# Side-chain replacements in an antibody Fv modelled against an ArsR-type protein

The target is an ArsR-type helix-turn-helix domain-containing protein from Pseudomonadota, and the binder is an antibody Fv.

Target sequence: MSTANVDQALLKQLQALSNANRLQIMAWILQPREHFEAQIDGDLVDDGVCVGRIVDKIGLSQPTVTAHMKVLADAGLVTSKKIKNWVFYKPVRAELQRFRALINTLPIDQADAN

Starting Fv: VH: DVQLQESGPSLVKPSQTLSLTCSVTGDSIIDEFWSWIRKFPGNRLEYMGYVGDFPLTFYNPSLKSRISITRDTSKNQYYLDLNSVTTEDTATYYCANDKGDYWGQGTLVTVSA VL: DIVLTQSPATLSVTPGNSVSLSCRASQSIDRHLHWYQQKSHESPRLLIKYASKLESGIPSRFRGRGRGTRFRLSINSVETEDFGMYFCQQNYKNPLTFGGGTKLEIK

The site comprises target residues S18 to R22, a stretch from V55 to T64, and helical A67, H68 and V71. Numbering is sequential along each chain, and residues without a heavy-chain or light-chain label belong to the target. All structures and binding effects described here are computed predictions, not laboratory measurements.

## Round 1: light-chain Y50S/K53Y

Light-chain Y50, in CDR-L2, packs against V55 and G59 and hydrogen-bonds to the G59 and L60 backbone, while light-chain K53 grazes D56. Predicted binding is essentially unchanged, and the starting design remains the running best. The serine only brushes D56 and the new tyrosine finds no stable partner. The contacts do not explain why these losses cost so little.

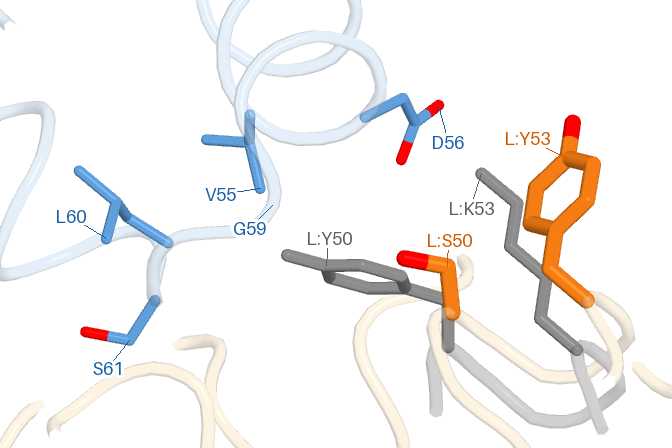
Light-chain Y50S/K53Y near target V55, D56 and G59, with old side chains gray, new ones orange and target residues blue. These views use one predicted model apiece and draw its polar contacts as dashes; the text follows the consensus of the predictions, so the two can differ.

## Round 2: heavy-chain D53W, light-chain Y92F

Heavy-chain D53, in CDR-H2, hydrogen-bonds to N19 and forms a salt bridge with R22. Light-chain Y92, in CDR-L3, packs against Q62 and bonds to it through its own backbone. Predicted binding is far weaker, and the pair is dropped. No reliable pose emerges. Exchanging a carboxylate for a bulky indole is a plausible cause, though it is not isolated here.

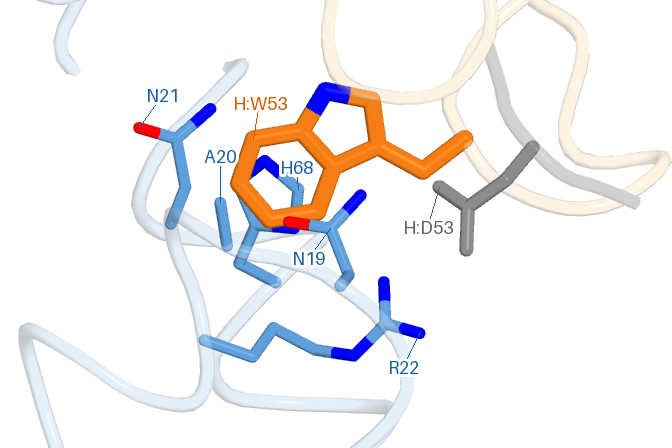
Heavy-chain D53W near target N19 and R22, overlaid on the earlier pose.

## Round 3: heavy-chain D53S

The aspartate that pairs with N19 and R22 is now replaced alone. The result is much weaker predicted binding, so aspartate stays. The Fv again cannot be placed with confidence. Serine is small and polar, which suggests that the problem is lost charge or reach rather than added bulk.

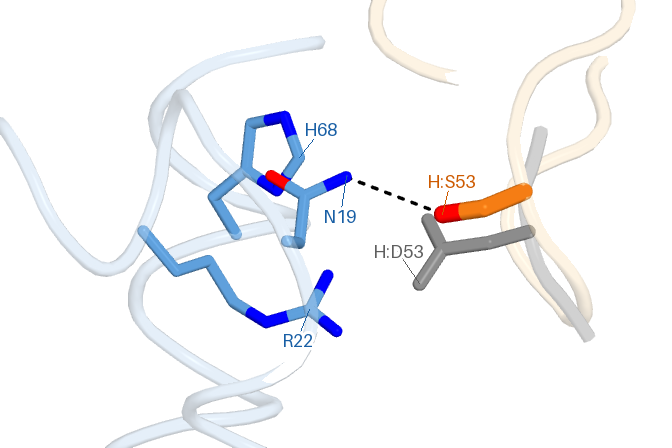
Heavy-chain D53S near target N19, R22 and H68.

## Round 4: heavy-chain D53H, light-chain N94V

The same aspartate changes together with light-chain N94, which rests against P63. Predicted binding weakens sharply and neither replacement is kept. The pose is uncertain. Histidine offers R22 no negative charge, which may suffice to explain the result.

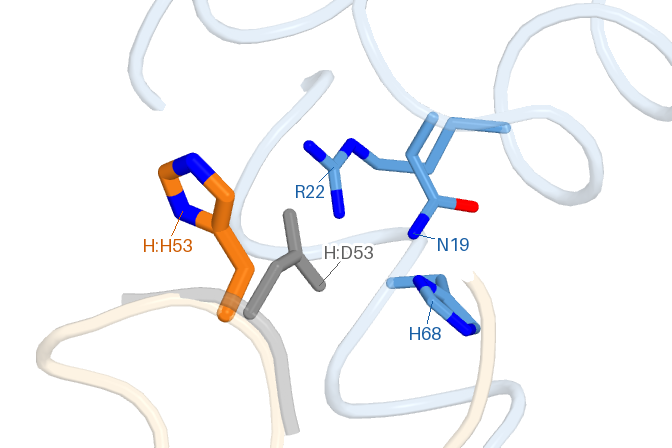
Heavy-chain D53H near target N19 and R22, overlaid on the earlier pose.

## Round 5: light-chain H32N

Light-chain H32, in CDR-L1, packs against V55 and Q62 and hydrogen-bonds to the latter. Predicted binding is stronger, and this variant becomes the running best. Asparagine keeps the hydrogen bond but gives up the packing. Light-chain K53 gains a bond to the D56 backbone, while light-chain K49 and Y92 lose theirs to G59 and Q62. The smaller side chain may let the light chain settle more comfortably.

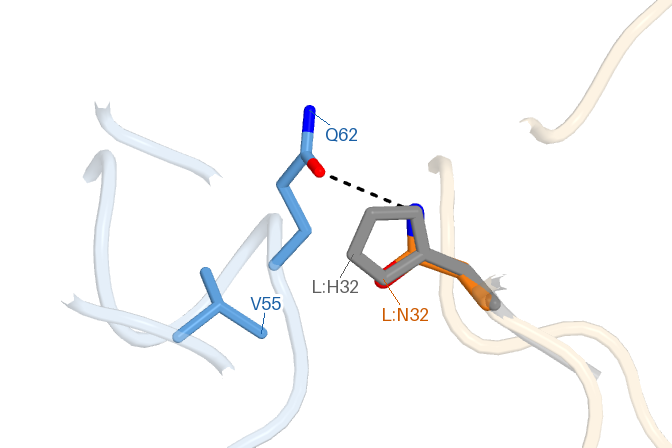
Light-chain H32N beside target V55 and Q62.

## Round 6: heavy-chain F54L, light-chain Y92F

Heavy-chain F54, in CDR-H2, has no persistent target contact, and light-chain Y92 lies against Q62. The pair gives stronger predicted binding and is carried forward. Leucine now packs on V71, and the phenylalanine retains the Q62 contact. The added aliphatic contact is a likely contributor, but this round cannot separate the two replacements.

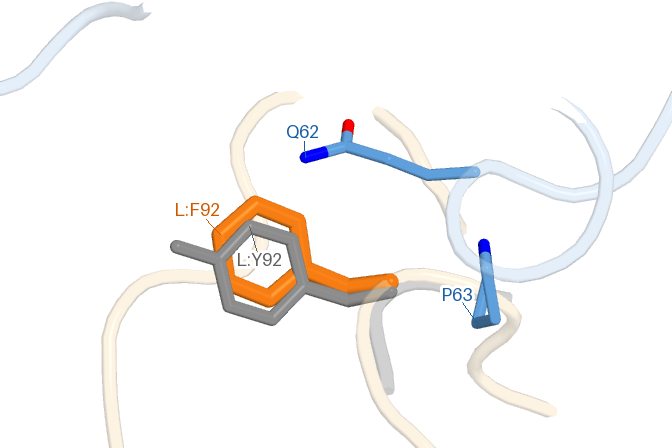
Light-chain Y92F beside target Q62 and P63.

## Round 7: heavy-chain D31Q/E32D/F33P, light-chain N91D

In CDR-H1, heavy-chain D31 hydrogen-bonds with N19, A20 and N21, heavy-chain E32 bonds to N21, and heavy-chain F33 covers T64, A67 and H68. Light-chain N91 packs on S61 and pairs backbone to backbone with Q62. Predicted binding is far weaker, leaving the running best in place. The new glutamine and aspartates keep most of these contacts, but proline reaches only T64. Heavy-chain D53 also loses N19 and R22, and heavy-chain L54 loses V71. Removing the ring may shift the heavy chain along the target helix.

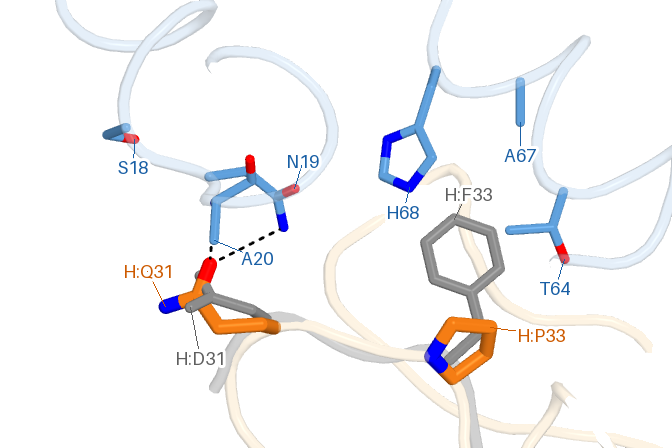
Heavy-chain D31Q/F33P near target N19, A20, T64, A67 and H68.

## Round 8: heavy-chain F33L/Y50T, light-chain N91R/L96V

Heavy-chain F33 spans T64, A67 and H68, and heavy-chain Y50 lightly touches the same helix. Light-chain N91 meets S61 and Q62, and light-chain L96 packs on P63. The set is discarded, with much weaker predicted binding. No dependable pose remains. Shrinking three side chains around one helix may leave it poorly supported, although the arginine could also be responsible.

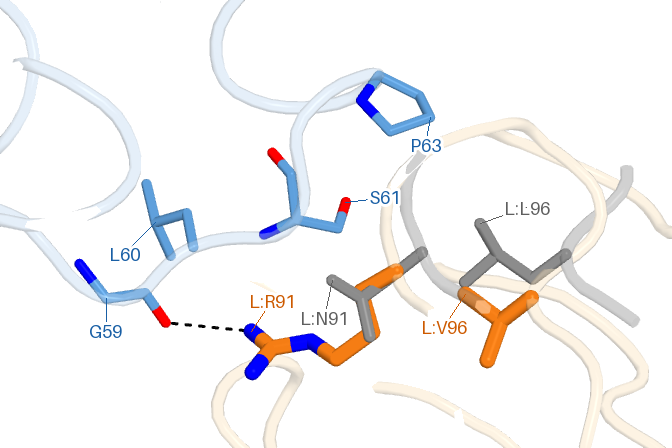
Light-chain N91R/L96V near target S61 and P63.

## Round 9: heavy-chain I30N/D53G/L56I/D98A

On the heavy chain, I30 grazes target N19, D53 holds target N19 and R22, L56 packs on target V71, and D98 in CDR-H3 hydrogen-bonds to target S61 and T64. Predicted binding becomes far weaker, and all four revert. The model settles on no clear arrangement, plausibly because both carboxylates are gone.

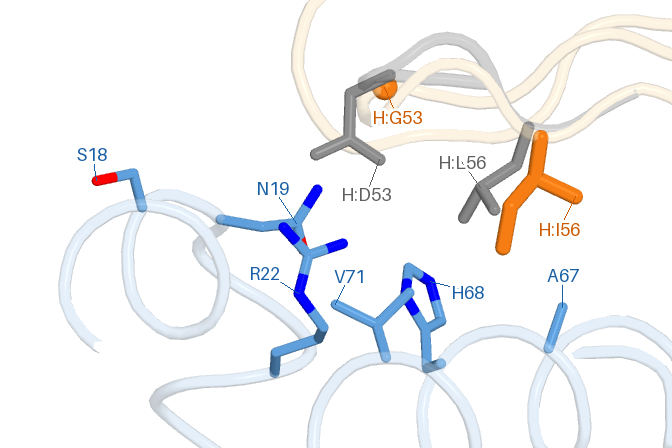
Heavy-chain D53G/L56I near target N19, R22 and V71, overlaid on the earlier pose.

## Round 10: heavy-chain D53Q, light-chain N32H/K93V/N94I

Heavy-chain D53 pairs with N19 and R22, light-chain N32 bonds to Q62, and light-chain K93 and N94 touch P63, the lysine only faintly. Predicted binding is much weaker, so the running best stands. The complex has no trustworthy pose. Glutamine can hydrogen-bond but cannot form the salt bridge, a likely liability among the four changes.

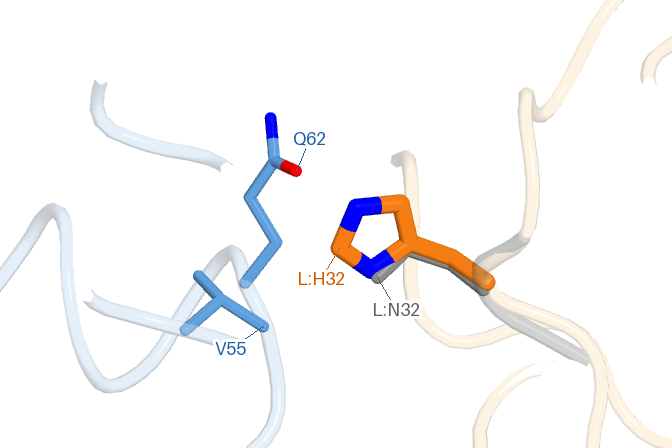
Light-chain N32H near target V55 and Q62, overlaid on the earlier pose.

## Round 11: heavy-chain L54Y, light-chain N94E

Heavy-chain L54 packs on V71, and light-chain N94 on P63. Weaker predicted binding follows, and the pair is set aside. Glutamate keeps the P63 contact, whereas tyrosine, like the original phenylalanine, has no steady partner. An aromatic ring seems to suit this position less well than leucine, though the new charge may also matter.

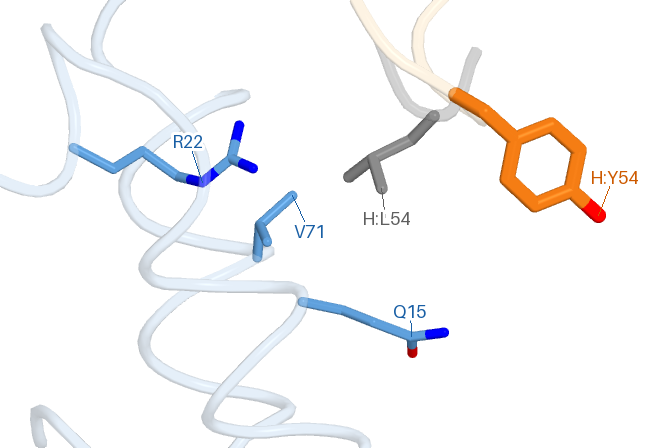
Heavy-chain L54Y near target Q15, R22 and V71.

## Round 12: heavy-chain D98Q

Heavy-chain D98 hydrogen-bonds to S61 and T64 and packs against the threonine. Predicted binding is far weaker, and aspartate is retained. Glutamine preserves these contacts and adds L60, but heavy-chain E32 loses N21 and heavy-chain F33 loses A67. The longer side chain may displace its neighbours. A negative charge may also be preferred here, at the positively polarized start of a target helix.

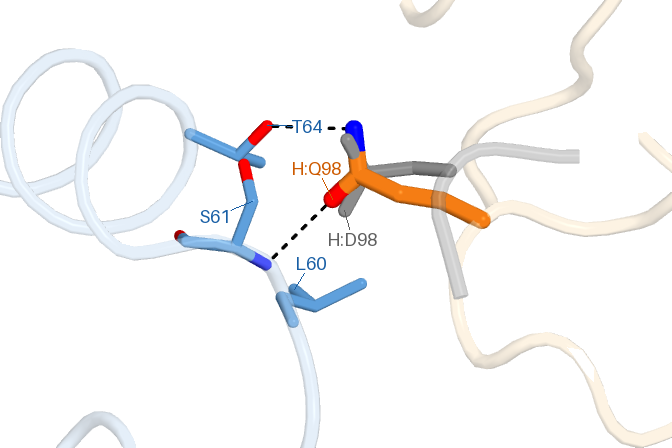
Heavy-chain D98Q among target L60, S61 and T64.

## Round 13: light-chain F92Y

Light-chain F92, which packs on Q62, returns to tyrosine. Predicted binding is about the same, and phenylalanine stays in the running best. Both rings make the same contact, so the hydroxyl appears unimportant. This points to heavy-chain F54L as the source of the gain in round 6.

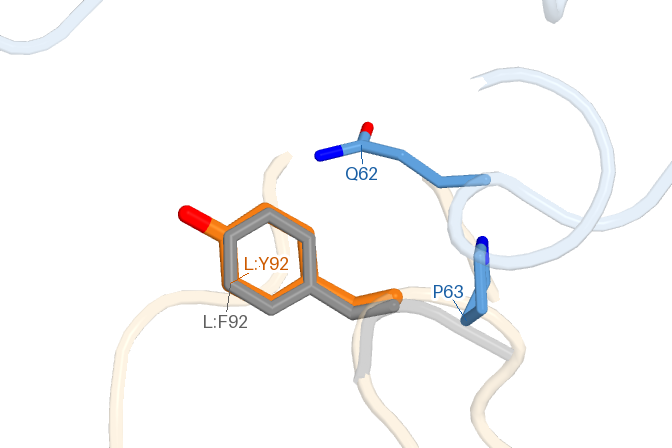
Light-chain F92Y beside target Q62 and P63.

## Round 14: heavy-chain I30R/K99R, light-chain K53R/N91I

Heavy-chain I30 brushes N19, and heavy-chain K99 packs on L60. Light-chain K53 has a salt bridge and a backbone hydrogen bond with D56, and light-chain N91 contacts S61 and Q62. With stronger predicted binding, this variant becomes the running best. Heavy-chain R99 keeps L60 and adds hydrogen bonds to N21 and the I58 backbone, while heavy-chain R30 only grazes S18 and N19. Both light-chain replacements preserve their contacts, though light-chain N32 loses its bond to Q62. The guanidinium bridging two target segments is a plausible reason for the gain, but no replacement is isolated.

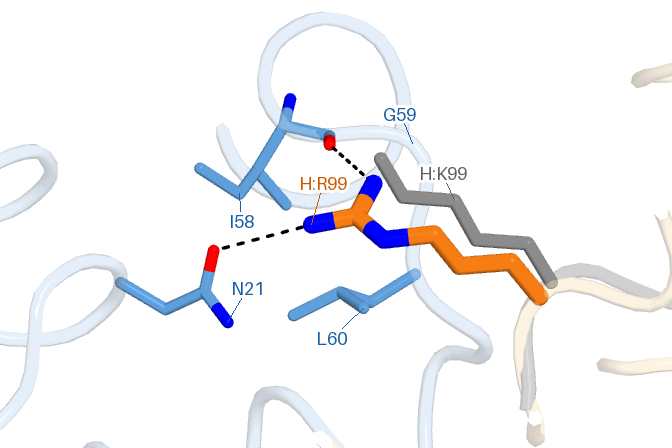
Heavy-chain K99R near target N21, I58 and L60.

## Round 15: heavy-chain F33L, light-chain N32Y/K93M/L96F

Heavy-chain F33 packs on T64, A67 and H68. Light-chain N32 grazes V55 and Q62, light-chain K93 grazes P63, and light-chain L96 packs against that proline. Predicted binding is far weaker, and the set is not adopted. No convincing pose is found. Loss of the heavy-chain ring or crowding by the two new aromatics could be the cause.

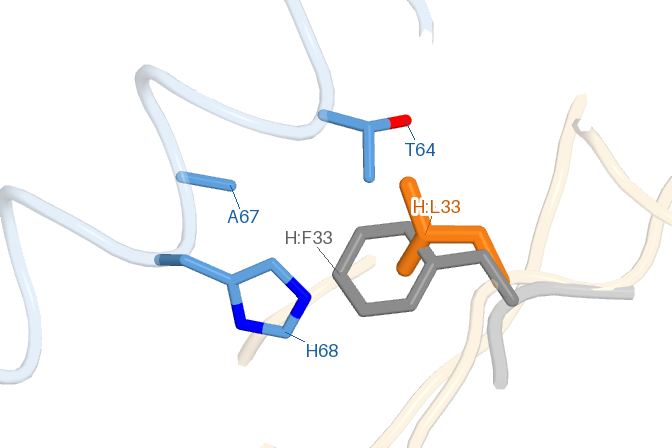
Heavy-chain F33L near target T64, A67 and H68, overlaid on the earlier pose.

## The resulting design

The overall best is the round 14 variant, carrying heavy-chain I30R/F54L/K99R and light-chain H32N/K53R/N91I/Y92F. Its interface is modelled with confidence, and its predicted binding is far stronger than that of the starting design.

Final Fv: VH: DVQLQESGPSLVKPSQTLSLTCSVTGDSIRDEFWSWIRKFPGNRLEYMGYVGDLPLTFYNPSLKSRISITRDTSKNQYYLDLNSVTTEDTATYYCANDRGDYWGQGTLVTVSA VL: DIVLTQSPATLSVTPGNSVSLSCRASQSIDRNLHWYQQKSHESPRLLIKYASRLESGIPSRFRGRGRGTRFRLSINSVETEDFGMYFCQQIFKNPLTFGGGTKLEIK

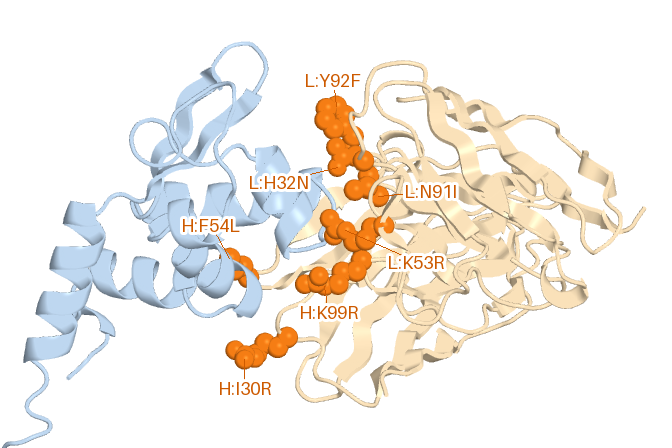
The final complex, with the target pale blue, the binder pale orange and side chains that differ from the start as orange spheres.

## What the target asks of a binder

The predictions favor aspartate at heavy-chain 53, facing N19 and R22, and at heavy-chain 98, facing S61 and T64. A single neutral replacement at either position greatly weakens predicted binding. Heavy-chain D31 adds hydrogen bonds along N19 to N21. The target helix appears to prefer phenylalanine at heavy-chain 33 and leucine at heavy-chain 54, which joins heavy-chain L56 on V71. Arginine at heavy-chain 99 usefully links N21 and I58, although the evidence for it, as for heavy-chain F33, comes from combined replacements.

On the light chain, the predictions favor asparagine over histidine at 32 and accept either phenylalanine or tyrosine at 92. Light-chain R53 pairs with D56, the light-chain 91 backbone holds Q62, and light-chain N94 and L96 rest on P63. Light-chain Y50 makes several contacts yet appears replaceable. The changes to avoid are neutralizing either key aspartate and, less certainly, removing the ring at heavy-chain 33 or placing one at heavy-chain 54.